Designing a minibinder for a Roadblock/LAMTOR2 domain

The target is a Roadblock/LAMTOR2 domain-containing protein from Rubrobacter xylanophilus.

Target sequence: MTEKSGEREGRDLEQVLADLRALSPDIRSCAVLTREGKLLGTSHPEGVDRERVQAMLGALTGLLDGVARENGKERVVQARVRADGGYVLVVRMEGGAALAAITGLDARLGLALYDMRNARAEIERAIEEVAR

Starting binder sequence: SEFELEIEFDSGLTIHLELSEKKGGKYRLRIRVRDEKFEVEAEREDGEVTFRFRRGGSKPVTFTVDPEDNIEELILQALAEAIIAARKYLEKH

Folding the sequences together gives this model.
């Protein structure tokens, strides 16, 4: 029996996320979540408390989904959260999934957001591979 | 500690929220939509969280939510409600 298949590990999606972190060095961690808040893939540096980071990203995604539901006719396209120790950035993709990233306080947020927006097309393709 | 949230909608509208912790277990939420300012204070008392909402210098409107163990989730809930209220106000103007 083959455990930890390459597809279950999200190899294509997680490689895209790793490439994003390499391109945009202000990004420490990043993740892709469904509209429902399900984690599809992540990329973290060594030593990151993955459980805590993923819980925080889930909570923010849920807030943004709640705001979109109450708004009805407008959709959240991006968000920025400043908290202790850094920022959380969120960009919505056309399919409804969210790309989230964590940065430090000194991050160049415009550049990070630009890089995140540019990565959306490749991420969406990788998401379709996981869903199949 | 200080928590800021900026949300951009596909219409180009932005909403900025700032939450800060005050002495005595109180929290202050400031919301800015365009040039309008709104202030929400939250106070935990006897296991309940009471919110006071104020638009500019007007008299506060108060509401209370059920107690929860996770104050962050409660604050996020209050932020969502405040955003909706602010947008409804601006649509009337």

All structures and binding outcomes here come from computation, not measurement.

1. Is the L13Q+E73A variant a stronger binder than the starting design? Prediction: Yes, stronger, and it becomes the baseline. On the binder's second strand, Gln13 grazes target Glu74, as leucine did. In the binder's helix, Glu73 had no steady partner, while Ala73 brushes target Ala55 and Ala59. Binder Leu5 also gains contact with target Leu63. Removing a charge beside a nonpolar surface may help, though neither mutation is tested alone.

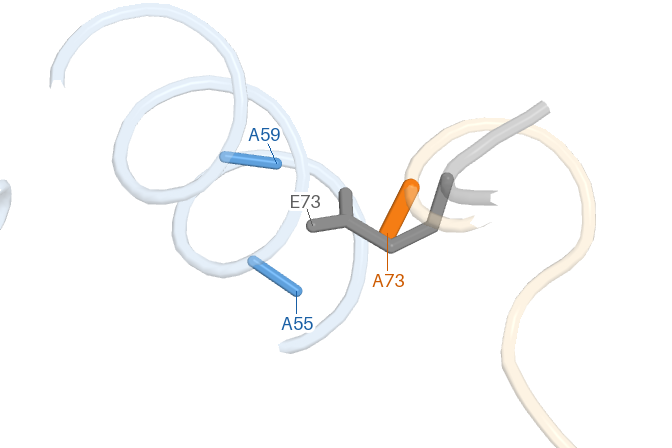
E73A near target Ala55 and Ala59, with the old binder overlaid on the new pose, the old side chain gray, the new one orange and target residues blue. Here and below, any dashes link polar atoms that lie close in one sampled model; the discussion ignores those that don't recur across predictions.

2. Is F3K+L5F+I7M+E72Q an improvement over the baseline? Prediction: No, a large step backward. The variant cannot be placed reliably on the target, so its contacts are unknown. In the baseline, first-strand residues Phe3, Leu5 and Ile7 cover target Val81, Leu63, Leu64 and Val76, while helix residue Glu72 pairs with target Arg52. Adding a charge to that hydrophobic strip, reshaping it and removing a salt bridge may together be too disruptive.

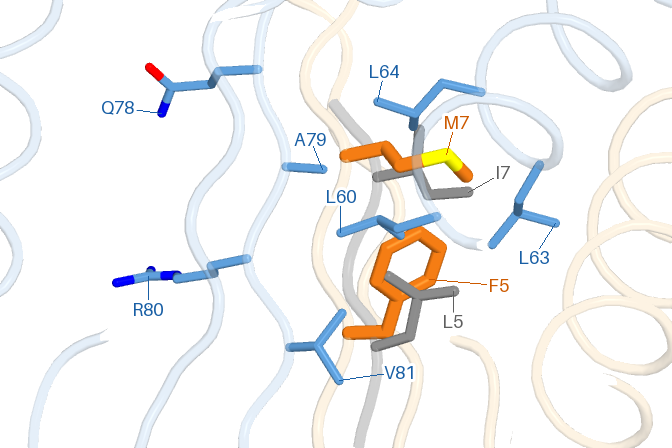
I7M and L5F among target residues including Leu60, Leu63, Leu64 and Val81.

3. If we introduce D10R+E91R, should we expect the binder to improve? Prediction: No, expect no meaningful change, so the baseline stays. In the loop after the first strand, Arg10 keeps aspartate's backbone pairing with target Arg75 and adds a salt bridge to target Glu94, but nearby Arg75 is also positive, which may cancel the gain. Helix position 91 loses its faint contact with target Asn71.

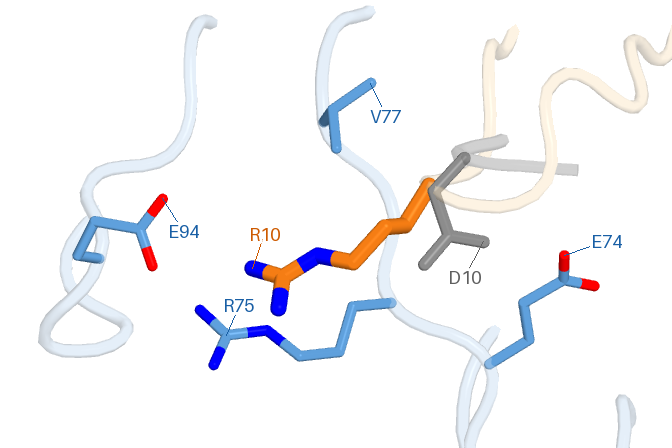
D10R with target Glu74, Arg75, Val77 and Glu94.

4. Does E4F+L76I+I84F make a stronger binder? Prediction: No, a weaker one. On the first strand, Phe4 keeps the backbone hydrogen bond to target Arg82 but cannot form glutamate's salt bridge. In the helix, Ile76 trades target Ala59 for Met56, and Phe84 rests on target Glu70 as isoleucine did. Binder Arg87 also loses its bridge to target Glu74, so lost charge pairing is a plausible cause.

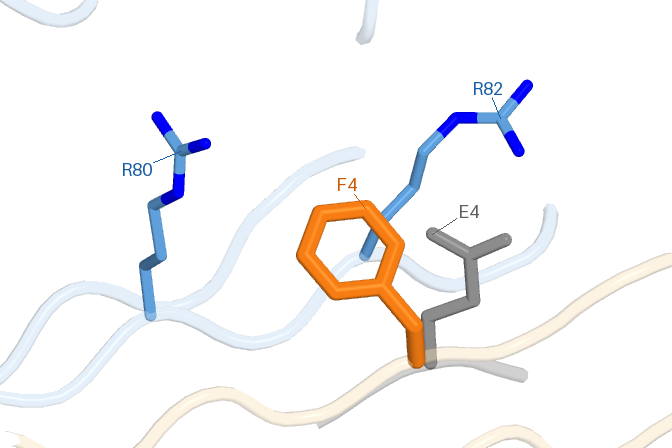
E4F beside target Arg80 and Arg82.

5. Does D10S+Q13L+L76M+R87L improve on the baseline? Prediction: No, it is on par and is not kept. Ser10 preserves the backbone bonds to target Arg75, and position 13 still only skims target Glu74. Met76 adds target Leu63 to leucine's contacts with Ala59 and Leu60, while helix position 87 gives up its salt bridge to target Glu74. Gains and losses may balance.

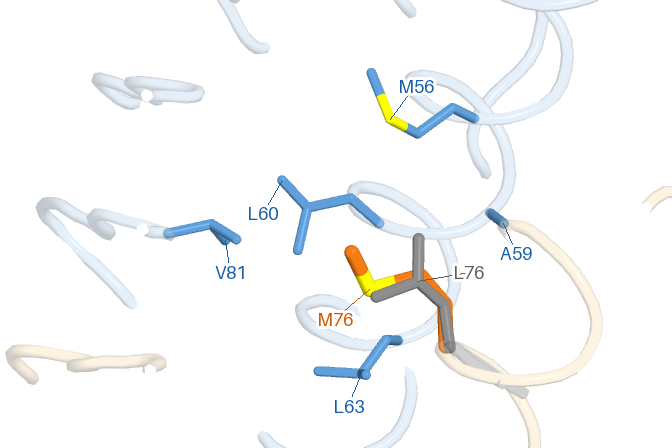
L76M with target Met56, Ala59, Leu60, Leu63 and Val81.

6. Should we expect improvement from F3Y+E8N+I83W+K88H? Prediction: No, expect about the same binding, and the baseline stands. On the first strand, Tyr3 leaves target Val81 for Ala83 and a hydrogen bond to Asp84, while Asn8 retains glutamate's hydrogen bonds to target Val77 and Gln78. In the helix, Trp83 meets target Val67 as isoleucine did, and His88 loses lysine's salt bridge to target Glu70. The variant seems to exchange contacts without net benefit.

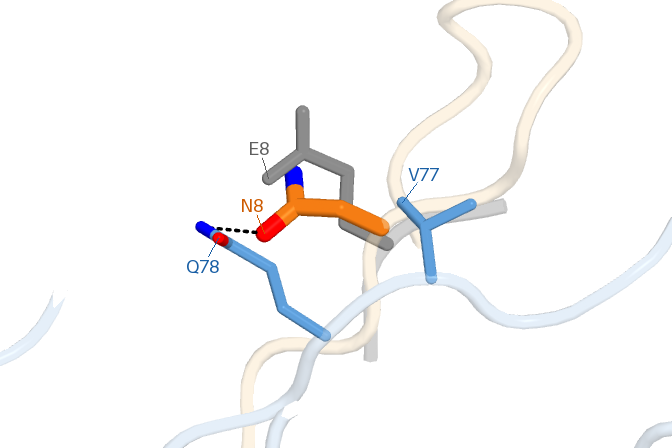
E8N beside target Val77 and Gln78.

7. Is the A80E+R87L variant a stronger binder? Prediction: Yes, stronger, and both mutations carry forward. Helix residue Glu80 lies against target Leu63, as alanine did. Leu87 keeps arginine's contact with target Asn71 and gains Glu70, but loses Val67 and the salt bridge to Glu74. These contacts do not readily explain the gain, and R87L was also part of the neutral round 5.

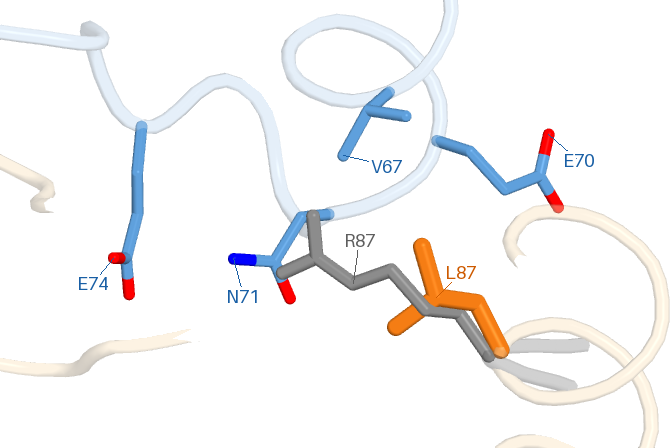
R87L with target Val67, Glu70, Asn71 and Glu74.

8. Is E8W+L87K an improvement over the baseline? Prediction: No, a step backward. Trp8 keeps the backbone pairing but shifts its packing from target Val77 and Gln78 to Gln78, Ala79 and Arg80. Lys87 adds hydrogen bonds to the target backbone at Val67 and Glu70. Losses elsewhere may outweigh these additions: binder Ser1, Leu5 and Lys88 lose contacts with target Arg82, Leu63 and Glu70, respectively.

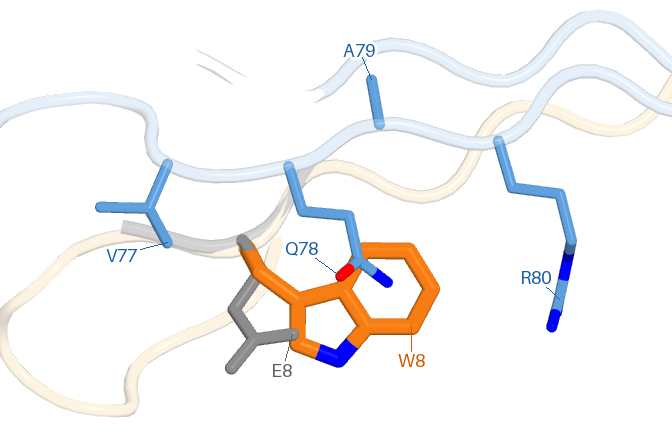
E8W along target Val77, Gln78, Ala79 and Arg80.

9. If we introduce L76F+I84N+E91R, should the binder improve? Prediction: Yes, improvement is expected, and this becomes the baseline. Phe76 keeps leucine's contacts with target Ala59, Leu60 and Leu63 and also reaches Met56 and Val81. Asn84 stays against target Glu70. Arg91 replaces a like-charge encounter with Glu70 by a salt bridge and a hydrogen bond to its backbone. Fuller hydrophobic coverage and better charge matching may both contribute, although Arg91 found no partner in round 3.

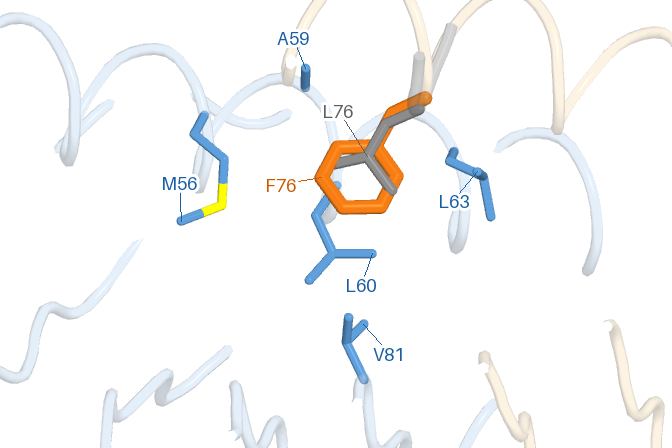
L76F with target Met56, Ala59, Leu60, Leu63 and Val81.

10. Does I15Y+N70R+F76V+R91N bind more strongly? Prediction: No, far more weakly. Of the target patch that Phe76 covered, the small Val76 reaches only Leu63, and Asn91 loses the salt bridge to target Glu70. Loop residue Arg70 loses asparagine's hydrogen bond to the backbone of target Arg52. A new hydrogen bond from second-strand Tyr15 to target Asn71 apparently cannot compensate.

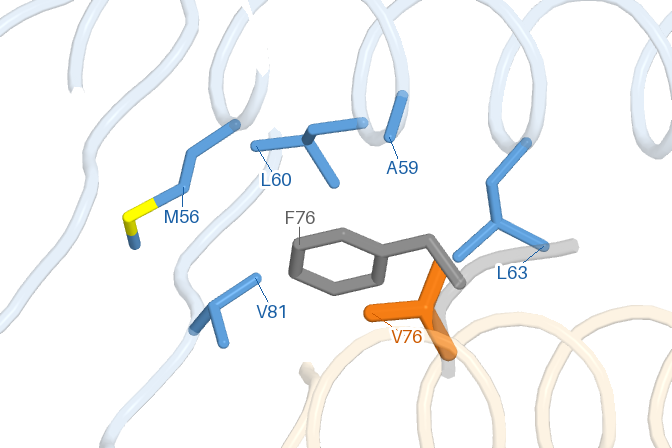
F76V with target Met56, Ala59, Leu60, Leu63 and Val81.

11. Does F3M+R34K improve on the baseline? Prediction: No, it is a setback. Met3 still touches target Val81, but a flexible chain may cover it less well than a ring. In a binder loop, Lys34 loses arginine's hydrogen bond to target Asn71. Either conservative mutation could be responsible.

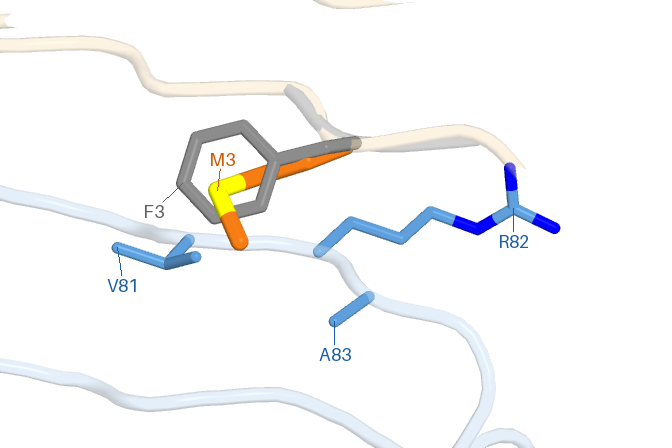
F3M near target Val81, Arg82 and Ala83.

12. With E8A+F76Y, should we expect a better binder? Prediction: No, expect a decline. Ala8 preserves the backbone pairing but no longer packs against target Val77. Tyr76 keeps most of phenylalanine's contacts but loses target Val81. Its hydroxyl may suit this nonpolar patch poorly, though the shortened side chain at position 8 could also matter.

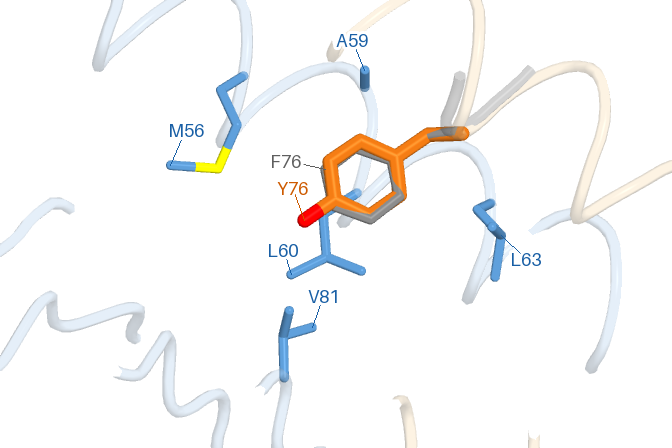
F76Y with target Met56, Ala59, Leu60, Leu63 and Val81.

13. Is the S11Y+N70R variant a stronger binder? Prediction: No, a far weaker one. No trustworthy model of the complex emerges. In the baseline, Ser11 hydrogen-bonds to target Glu74 and Asn70 to the backbone of target Arg52, and larger side chains may not fit these loop sites. N70R also appears in the steep decline of round 10, which makes it suspect without isolating it.

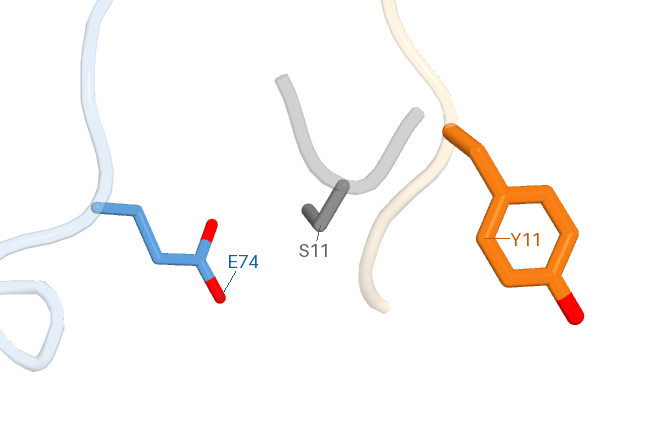
S11Y beside target Glu74, with the variant overlaid on the earlier design's pose.

14. Is F9W+D69N+E80R an improvement over the baseline? Prediction: No, a large step backward. At the end of the first strand, Phe9 nestles among target Ala68, Asn71, Glu74 and Val76. Trp9 keeps only Val76 of these and meets Val67 and Arg75 instead, suggesting that the larger ring fits poorly. Arg80 still touches target Leu63 despite the charge reversal, and loop position 69 has no lasting contact either way. Binder Leu87 and Lys88 also lose their packing against target Glu70.

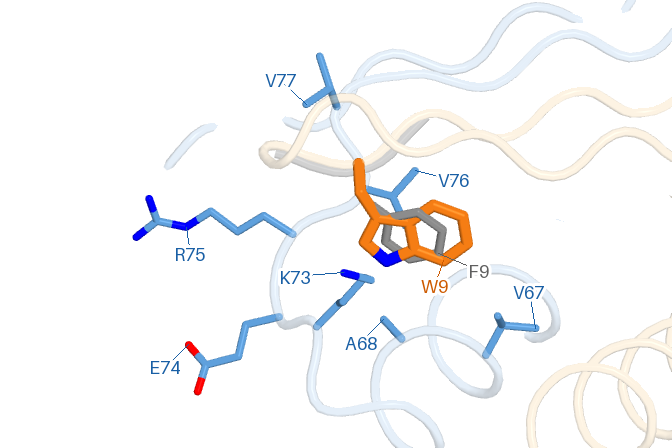
F9W among target residues including Val67, Ala68, Glu74, Arg75 and Val76.

15. If we introduce E8D+D10R+F51L+K88R, should we expect improvement? Prediction: Yes, improvement is expected, and all four mutations join the baseline. Asp8 keeps the backbone pairing and adds a hydrogen bond to target Gln78. Arg10 removes a negative charge near target Glu74 and bridges to Glu94, though it sits near the positive Arg75. Arg88 adds a salt bridge to target Glu70, which lysine only touched, while fifth-strand position 51 has no steady target contact. Better charge matching is a plausible reason, but D10R was also in the neutral round 3.

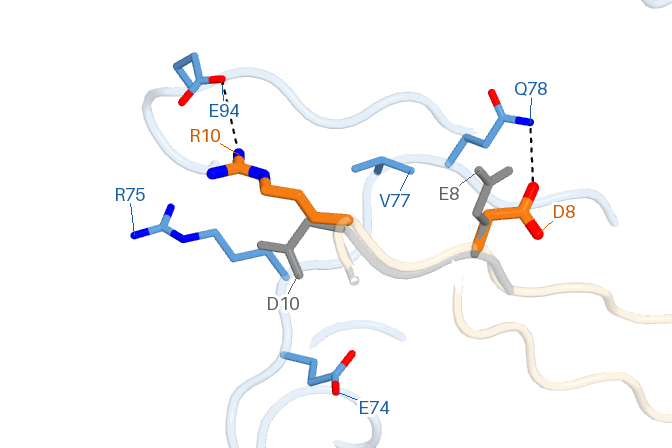
E8D and D10R with target Glu74, Arg75, Val77, Gln78 and Glu94.

16. Does L5I+Q13N make a stronger binder? Prediction: No, a weaker one. Ile5, branched closer to the backbone, touches target Val81 instead of Leu63. Gln13 hydrogen-bonds to target Asn71 and Glu74 in this baseline, whereas the shorter Asn13 reaches only Glu74. Shape and reach may matter even when the chemistry is preserved.

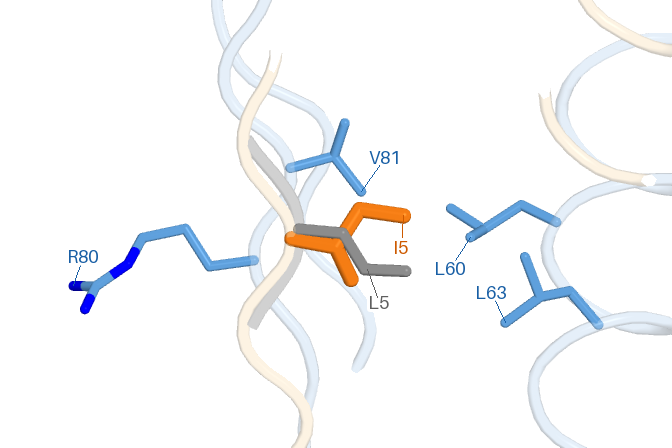
L5I with target Leu60, Leu63, Arg80 and Val81.

The best design comes from round 15 and is predicted to bind far better than the start, with a confidently modelled interface. It carries E8D+D10R+L13Q+F51L+E73A+L76F+A80E+I84N+R87L+K88R+E91R.

Final binder sequence: SEFELEIDFRSGQTIHLELSEKKGGKYRLRIRVRDEKFEVEAEREDGEVTLRFRRGGSKPVTFTVDPEDNIEALIFQALEEAINAALRYLRKH

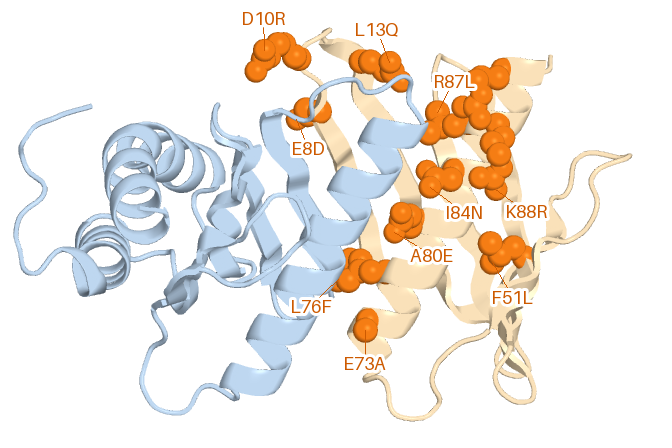
The final complex, with the target pale blue, the binder pale orange and side chains that differ from the start as orange spheres.

What does this target want from a binder? Since mutations always come in groups, single-position preferences are inferences. The predictions favor a strand and adjoining loop that pair, through binder positions 4, 6, 8 and 10, with the target backbone between Arg75 and Arg82. Glutamates at 4 and 6 match target Arg82 and Arg80, and a short polar residue at 8 suits target Gln78. On the strand's other face, they favor hydrophobic Phe3, Leu5, Ile7 and Phe9.

In the binder's helix, the predictions favor phenylalanine at 76 for the target's hydrophobic patch around Leu60, Leu63 and Val81, a nonpolar residue at 83 for target Val67, glutamate at 72 for target Arg52, and arginines at 88 and 91 for target Glu70. They also favor keeping the hydrogen bonds of binder Ser11, Gln13 and Arg34 to target Asn71 and Glu74. They weigh against designs with valine, isoleucine or tyrosine at binder position 76, tryptophan at 8 or 9, bulky residues at 11 or 70, a reshaped side chain at 5, or no negative charge at 4.